Scientist: A lysine stands out at this site, a positive charge among valines and tyrosines on a strand of the target. That target is the FDX-ACB domain of the phenylalanine--tRNA ligase beta subunit from Sulfurimonas denitrificans.

Its sequence is: SKYQASFRDLSIVMPQEMAYEKIKNVIDASSTKELVRFYVVDKYSDKSLGENMSLSIRFVLQSFDKTLEEEEITNAMNTILEALKNQLGVGIR

The starting design, a 71-residue minibinder, is: SALRREAERLLEAAERGEVTELRRGSDGRSVFLNLPDNPDEIIFVDERDASEEVWERFRRLIAEHGRFRRR

Predicted complex (target, then binder):
Amino acid sequence: SKYQASFRDLSIVMPQEMAYEKIKNVIDASSTKELVRFYVVDKYSDKSLGENMSLSIRFVLQSFDKTLEEEEITNAMNTILEALKNQLGVGIR
Amino acid sequence: SALRREAERLLEAAERGEVTELRRGSDGRSVFLNLPDNPDEIIFVDERDASEEVWERFRRLIAEHGRFRRR
Repeated sequence: SKYQASFRDLSIVMPQEMAYEKIKNVIDASSTKELVRFYVVDKYSDKSLGENMSLSIRFVLQSFDKTLEEEEITNAMNTILEALKNQLGVGIR
Repeated sequence: SALRREAERLLEAAERGEVTELRRGSDGRSVFLNLPDNPDEIIFVDERDASEEVWERFRRLIAEHGRFRRR
């Protein structure tokens, strides 16, 4: 697509033993049409997280035939966020 | 495992200079890199998914080159 993509990052707090594949599968299953790809951009841990870790994930949203409006981006991200919360119980930072 | 084989393939690409970014993650136990044919996506390798040899080679490579992007 020649229309500009929008980028949104979320930091997800999850148990260190949880496989990233679980996160990936939930996002993939959300079938969010505006989401063209996503990938981890950082992995973080420290004492304040205890047994948890934080993954920062970048989401790339784009349409084939227009530049997405802010509301469309927000709705897509909320769909993804709710799926992660509801299915895996992860925290969002 | 498949993840270990993938980590090895990515290391070999990095050693050949075929990556555009190579850095250690903030947890000190992950590596992030880009491949030139998909520079808009970052790939990460978890220490737990690499053999000890592959992991040490990643660490050495990053220490020798620092954080940089190939152009």

How do they meet?

Colleague: Every structure and binding outcome here is computed, and none is measured. That lysine, target Lys43, forms salt bridges with binder Asp27 and Asp46. Binder Phe32, Ile42 and Phe44 cover the target stretch from Tyr39 to Asp42.

Scientist: Is the binder mutation R29D an upgrade?

Colleague: No, it is predicted to be more of a sidegrade, so the starting design remains the incumbent. Loop residue Arg29 only grazes target Gln16 and Ser45, and the aspartate finds no lasting partner. Elsewhere, binder Phe44 gains contact with target Lys43, while binder Asp40 loses its salt bridge to target Arg37.

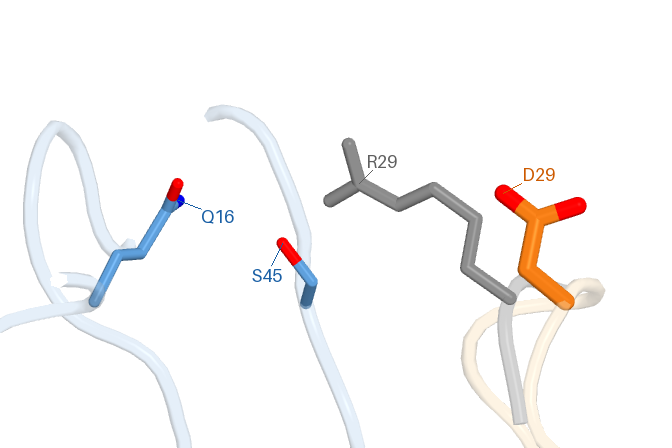
R29D, with the old side chain gray, the new one orange, and target Gln16 and Ser45 blue. Each close-up shows one of several predicted models, with close polar atoms joined by dashes; a bond that most other predictions lack is treated as absent in the text.

Scientist: True or false: R29T with R48Y strengthens binding.

Colleague: False; predicted binding gets far weaker. Binder Arg29 has only glancing contacts, and Arg48, also in a loop, sits near the like charge of target Lys43. Removing that repulsion sounds helpful, yet the variant cannot be placed reliably. The old contacts don't explain this, and neither mutation can be blamed alone.

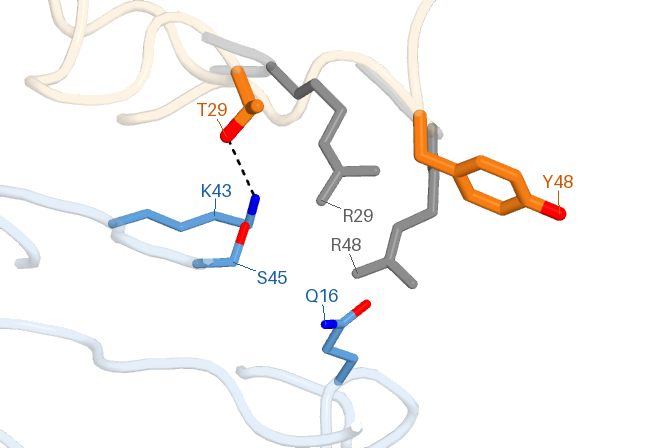
R29T and R48Y, with target Gln16, Lys43 and Ser45.

Scientist: Rank D27T against the incumbent: which binds more strongly?

Colleague: The incumbent, by a wide predicted margin. Its loop residue Asp27 rests against target Lys43 and Tyr44, holding the lysine by a salt bridge and a hydrogen bond between backbones. With threonine, no convincing complex emerges. Taking negative charge out of this loop is a plausible cause.

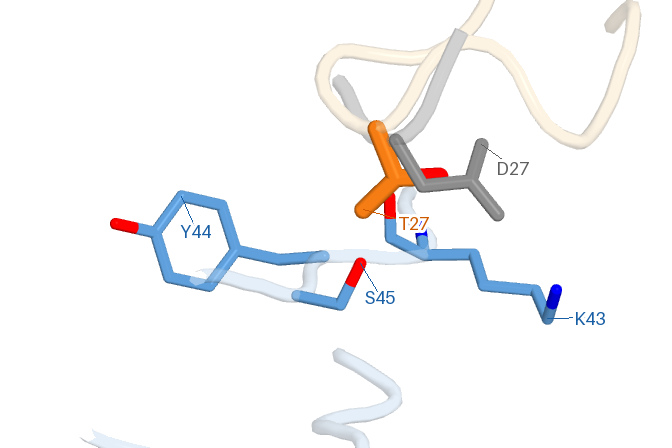
D27T laid onto the earlier design's pose, with target Lys43, Tyr44 and Ser45.

Scientist: Is the D46A variant an upgrade or a downgrade?

Colleague: A large downgrade, as modelled. Asp46, on the binder's third strand, offers a carboxylate to target Lys43. Alanine's methyl group cannot make that salt bridge, which may be why the variant's position on the target becomes uncertain.

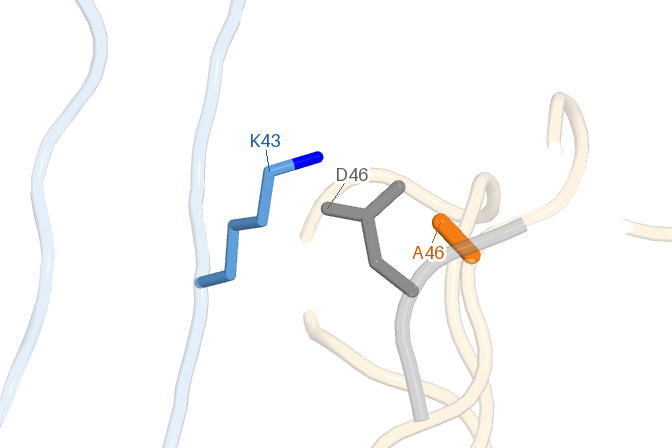
D46A, with target Lys43.

Scientist: What is the expected outcome of N38Q relative to the incumbent?

Colleague: Likely improved, and this variant becomes the incumbent. Neither amide side chain keeps contact with the target from this loop. Binder Phe44 gains packing against target Lys43, while binder Asp40 loses its salt bridge to target Arg37 and its backbone hydrogen bond to target Tyr39. These shifts don't clearly explain the gain.

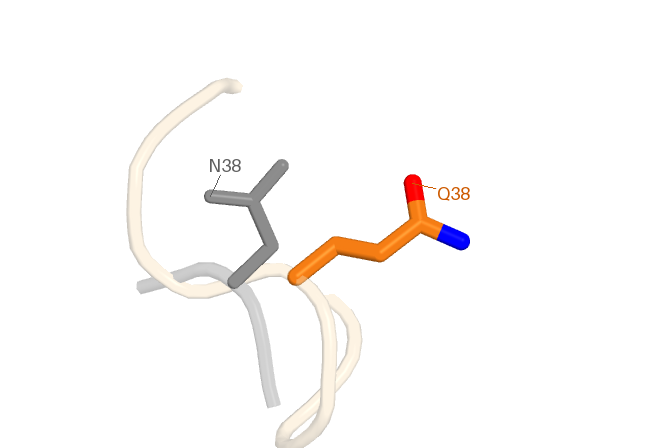
N38Q, with no target residue near enough to draw.

Scientist: What would you anticipate from F32Y?

Colleague: A steep decline in predicted binding. Phe32, on the binder's second strand, lies across target Val40, Val41 and Asp42, and the tyrosine variant has no dependable bound arrangement. Only a hydroxyl is added, but burying one without a hydrogen-bond partner is costly, and that may be the trouble here.

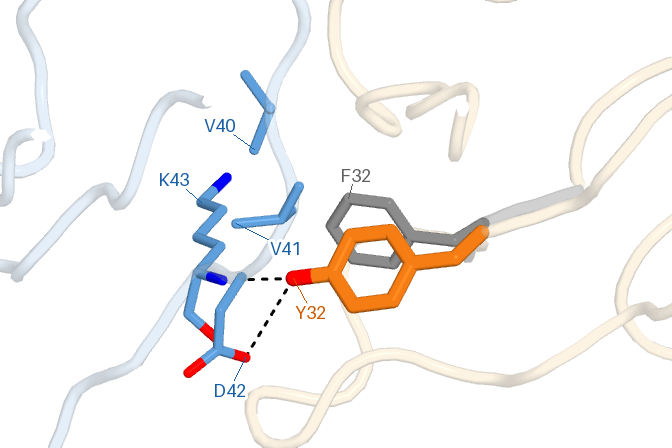
F32Y, with target Val40, Val41, Asp42 and Lys43.

Scientist: Is S26R an upgrade?

Colleague: No, a severe downgrade in the predictions. Ser26, in a binder loop, hydrogen-bonds to target Asp42 through both side chain and backbone, and pairs its backbone with that of target Lys43. Arginine might seem a good partner for aspartate, but no trustworthy fit results. Its bulk, or its charge near the lysine, may unsettle the loop.

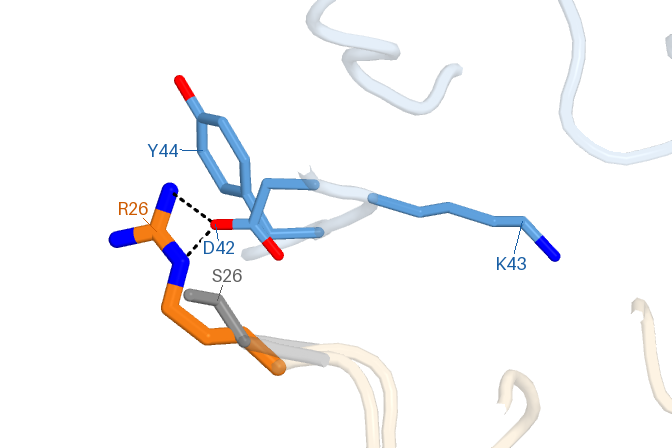
S26R, with target Asp42, Lys43 and Tyr44.

Scientist: True or false: F32H strengthens binding.

Colleague: False; computed binding gets much weaker. The phenyl ring over target Val40, Val41 and Asp42 gives way to a smaller, more polar ring, and the placement becomes doubtful. Together with the tyrosine result, this suggests the patch prefers a wholly nonpolar ring.

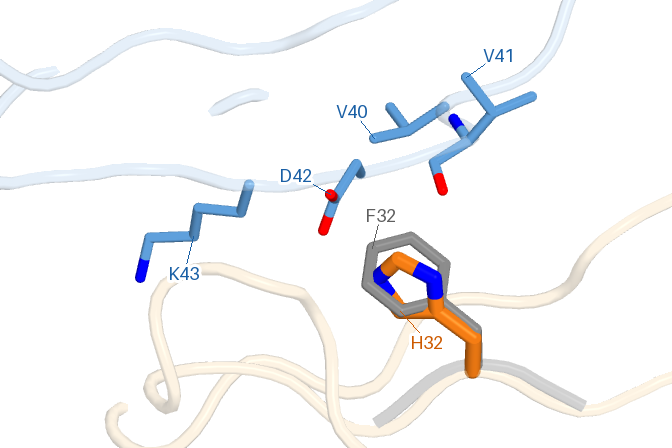
F32H laid onto the earlier design's pose, with target Val40, Val41, Asp42 and Lys43.

Scientist: Which binds more strongly, E41H or the incumbent?

Colleague: The incumbent is predicted to be far stronger. Binder Glu41 leans on target Tyr39 from a loop. Histidine could in principle stack on that ring, but the variant finds no clear way to sit. The lost negative charge may matter, though the packing alone doesn't explain so large a drop.

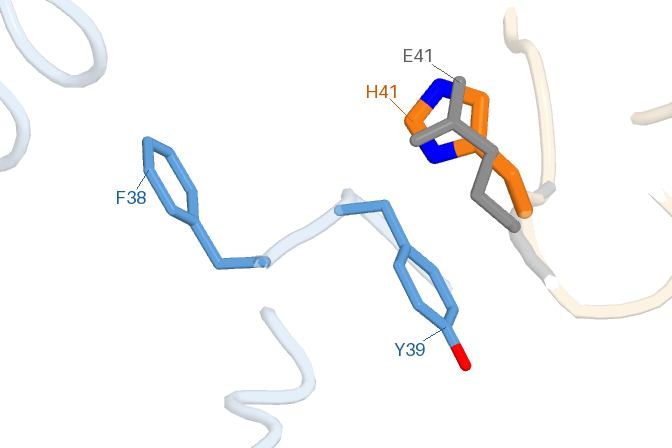
E41H, with target Phe38 and Tyr39.

Scientist: And S26F, upgrade or downgrade?

Colleague: A major predicted downgrade. Serine fits into a hydrogen-bond network with target Asp42 and Lys43, whereas phenylalanine leaves the complex unresolved. Its ring cannot replace the hydroxyl's bond and, like arginine, may be too large for the loop as it sits.

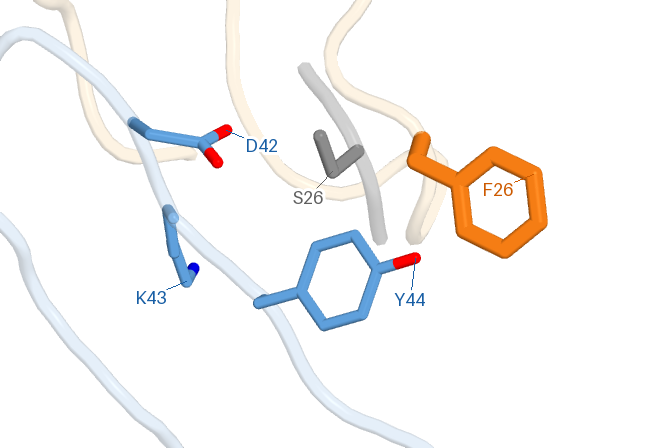
S26F, with target Asp42, Lys43 and Tyr44.

Scientist: Give me the expected outcome of D27Y together with S30Y.

Colleague: Likely much impaired. Binder Asp27 forms a salt bridge with target Lys43, and Ser30, on the binder's second strand, nestles against the same lysine. With both replaced, there is no credible binding geometry. Lost charge and crowding are both possible causes, and the two mutations' effects can't be separated.

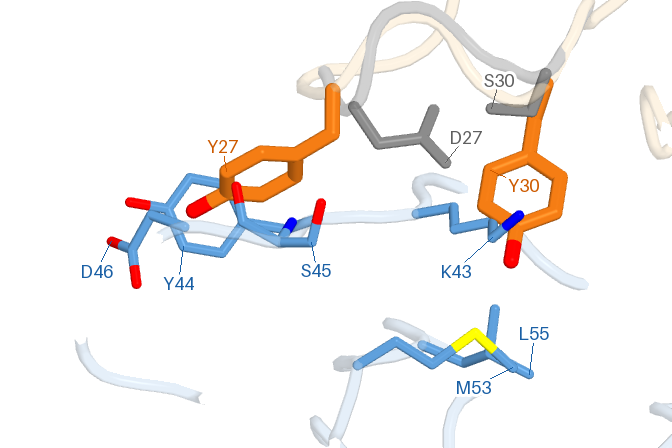
D27Y and S30Y laid onto the earlier design's pose, with target Lys43, Tyr44, Ser45, Asp46, Met53 and Leu55.

Scientist: If the binder carried I42S, what would you anticipate?

Colleague: Essentially no change in predicted binding, so the incumbent stays. Loop residue Ile42 presses against target Tyr39, while serine instead hydrogen-bonds to the backbone of target Val40. Binder Asp40 also regains its backbone bond to target Tyr39, among other shifts. The polar gains may offset the lost packing.

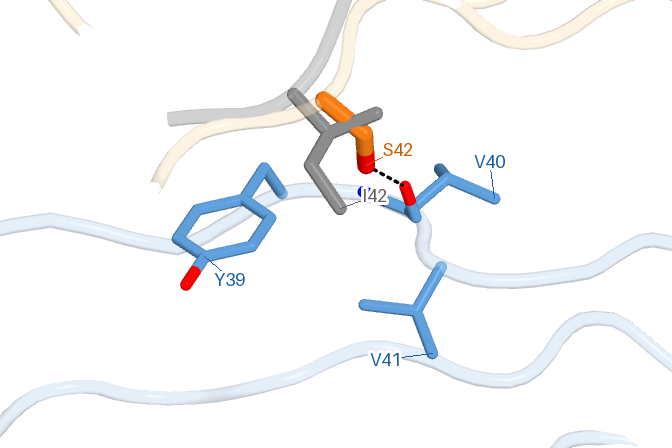
I42S, with target Tyr39, Val40 and Val41.

Scientist: Is N34T an upgrade?

Colleague: Yes, a predicted upgrade, and it joins N38Q in the incumbent. Neither asparagine nor threonine steadily touches the target from this spot on the second strand, so contacts don't explain it. Threonine is branched at its beta carbon and generally suits strands, so it might steady the binder's fold.

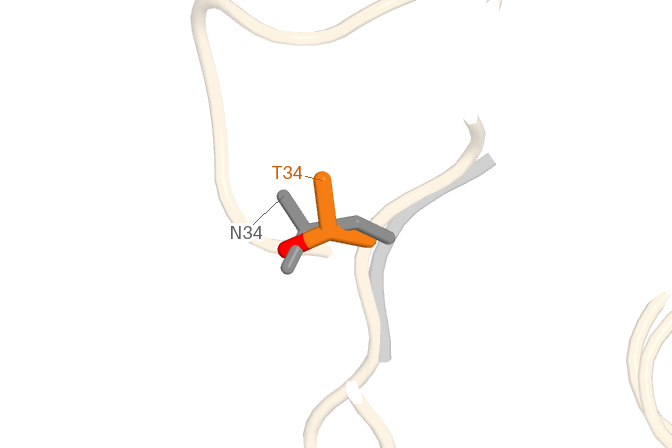
N34T, with no target residue near enough to draw.

Scientist: True or false: D27T strengthens binding in this new incumbent.

Colleague: False; modelled binding again gets far weaker. Binder Asp27 still holds target Lys43 and lies against target Tyr44, and the threonine variant again lacks a reliable placement. N34T apparently does nothing to cover for the missing charge.

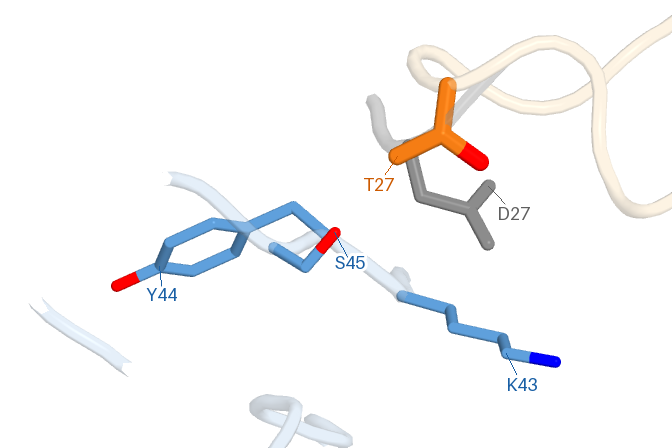
D27T, with target Lys43, Tyr44 and Ser45.

Scientist: How does S26Q rank against the incumbent?

Colleague: The incumbent is expected to bind more strongly. Glutamine keeps serine's hydrogen bonds to target Asp42 and Lys43 and its contact with target Tyr44, and adds packing against that aspartate. The contacts don't account for the loss, though the longer side chain may be awkward in this loop arrangement.

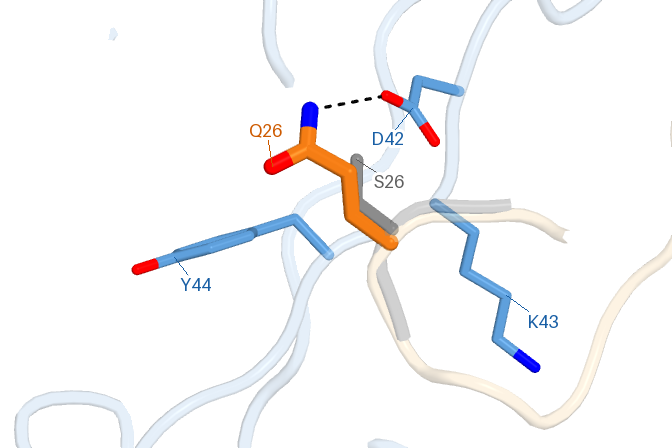
S26Q, with target Asp42, Lys43 and Tyr44.

Scientist: With N38Q and N34T in place, is D46A an upgrade or a downgrade?

Colleague: A large computed downgrade, as before. The salt bridge from binder Asp46 to target Lys43 is removed, and no well-defined complex remains. The same result in two backgrounds supports the idea that this carboxylate is an anchor.

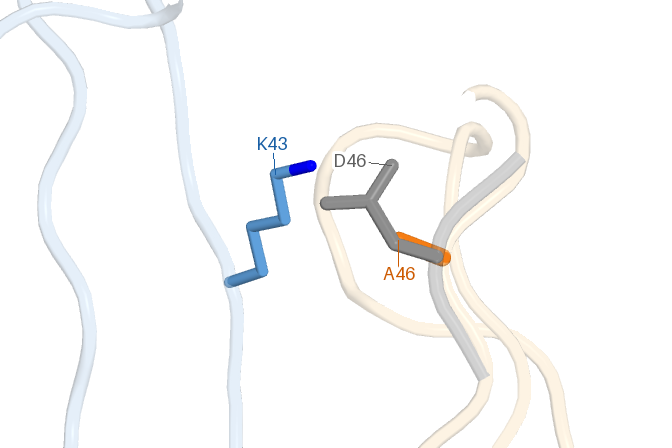
D46A, with target Lys43.

Scientist: What is the expected outcome of D27T combined with R29D?

Colleague: Likely improved, and both mutations enter the incumbent. Binder Thr27 gives up aspartate's salt bridge and backbone hydrogen bond, and settles against target Lys43, Tyr44, Ser45 and Met53. Binder Asp29 now forms a salt bridge with that lysine, which arginine only brushed.

Elsewhere, binder Leu3 meets target Glu21 and Lys24, binder Ser26 exchanges its bonds to target Asp42 for a side-chain bond to the backbone of target Lys43, and binder Arg23 releases target Val41. Alone, R29D is predicted to be neutral in the starting design and D27T very harmful, so Asp29 probably supplies the charge that position 27 gives up.

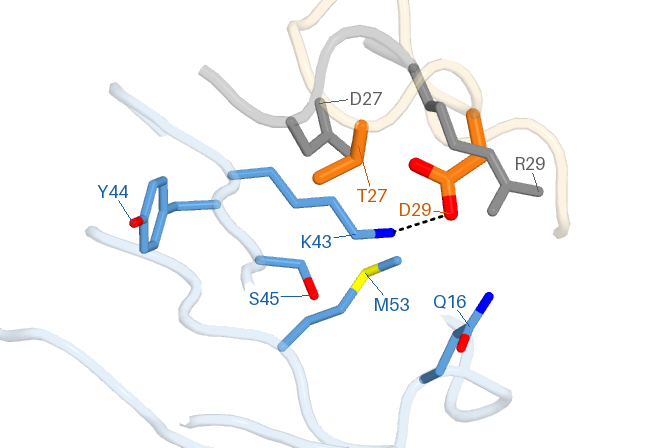
D27T and R29D, with target Gln16, Lys43, Tyr44, Ser45 and Met53.

Scientist: What would you anticipate from S26Q on this incumbent?

Colleague: An improvement in predicted binding, and it is carried forward. Where serine bonds to the backbone of target Lys43, glutamine lies along target Tyr44 and reaches the backbone of target Ser45. Binder Arg48 also gains a hydrogen bond to the backbone of target Glu17. The same mutation loses without Thr27 and Asp29, so the altered loop seems to give glutamine's length a use.

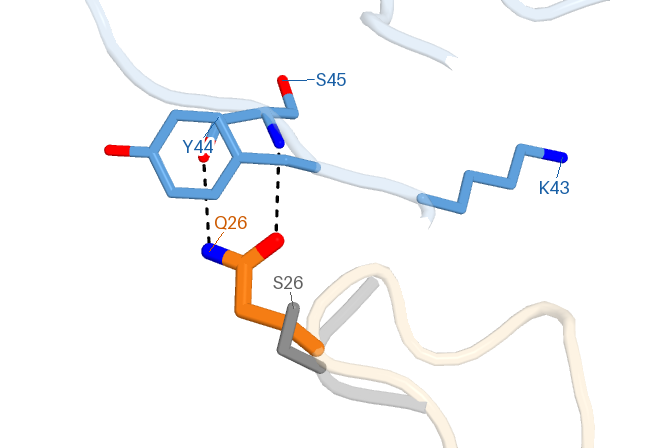
S26Q, with target Lys43, Tyr44 and Ser45.

Scientist: Is L3E an upgrade?

Colleague: No, a heavy downgrade by prediction. Leu3, on the binder's first helix, rests against target Glu21 and Lys24. Glutamate loses that packing and puts a negative charge near target Glu21, which probably repels it. The binder's loop contacts change too: Gln26 switches from target Ser45 to target Asp42, and Thr27 comes away from target Lys43 and Met53.

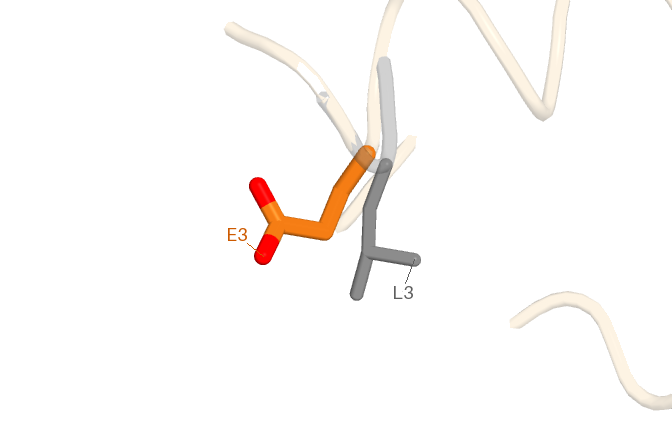
L3E, with the old binder laid onto the new pose and no target residue near enough to draw.

Scientist: Which design comes out best overall?

Colleague: The one carrying S26Q, D27T, R29D, N34T and N38Q. It is predicted to bind far better than the start, with a confidently modelled interface.

Its sequence is: SALRREAERLLEAAERGEVTELRRGQTGDSVFLTLPDQPDEIIFVDERDASEEVWERFRRLIAEHGRFRRR

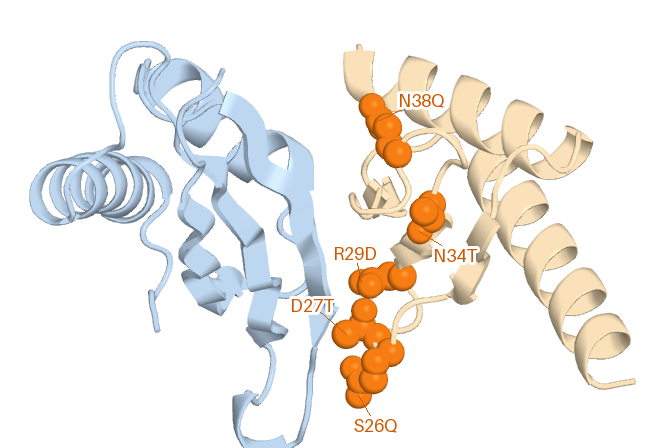
The whole final complex, with the target pale blue, the binder pale orange, and side chains that differ from the start as orange spheres.

Scientist: So what does this target want from a binder?

Colleague: The predictions favor carboxylates around target Lys43, supplied by binder Asp46 and by an aspartate in the loop at 27 or 29. The best loop has Asp29 providing the charge, Thr27 fitting against target Tyr44 and Met53, and Gln26 reaching the backbone of target Ser45. These choices depend on one another, and with the original loop serine is preferred at 26.

They also favor nonpolar cover, with binder Phe32 over target Val40 and Val41, and binder Leu3 against the target's helix. Binder Phe44, never varied, packs against target Tyr20, Val40, Lys43 and Leu55. Binder Glu41 is worth keeping beside target Tyr39, and in the final model it also pairs with target Arg37. Binder position 42 accepts isoleucine or serine, while Thr34 and Gln38 help without steady target contact.

On the binder, the predictions argue against alanine at 46, leaving the loop without an acid for the lysine, polar rings at 32, arginine or phenylalanine at 26, histidine at 41, and a negative charge at 3 facing target Glu21.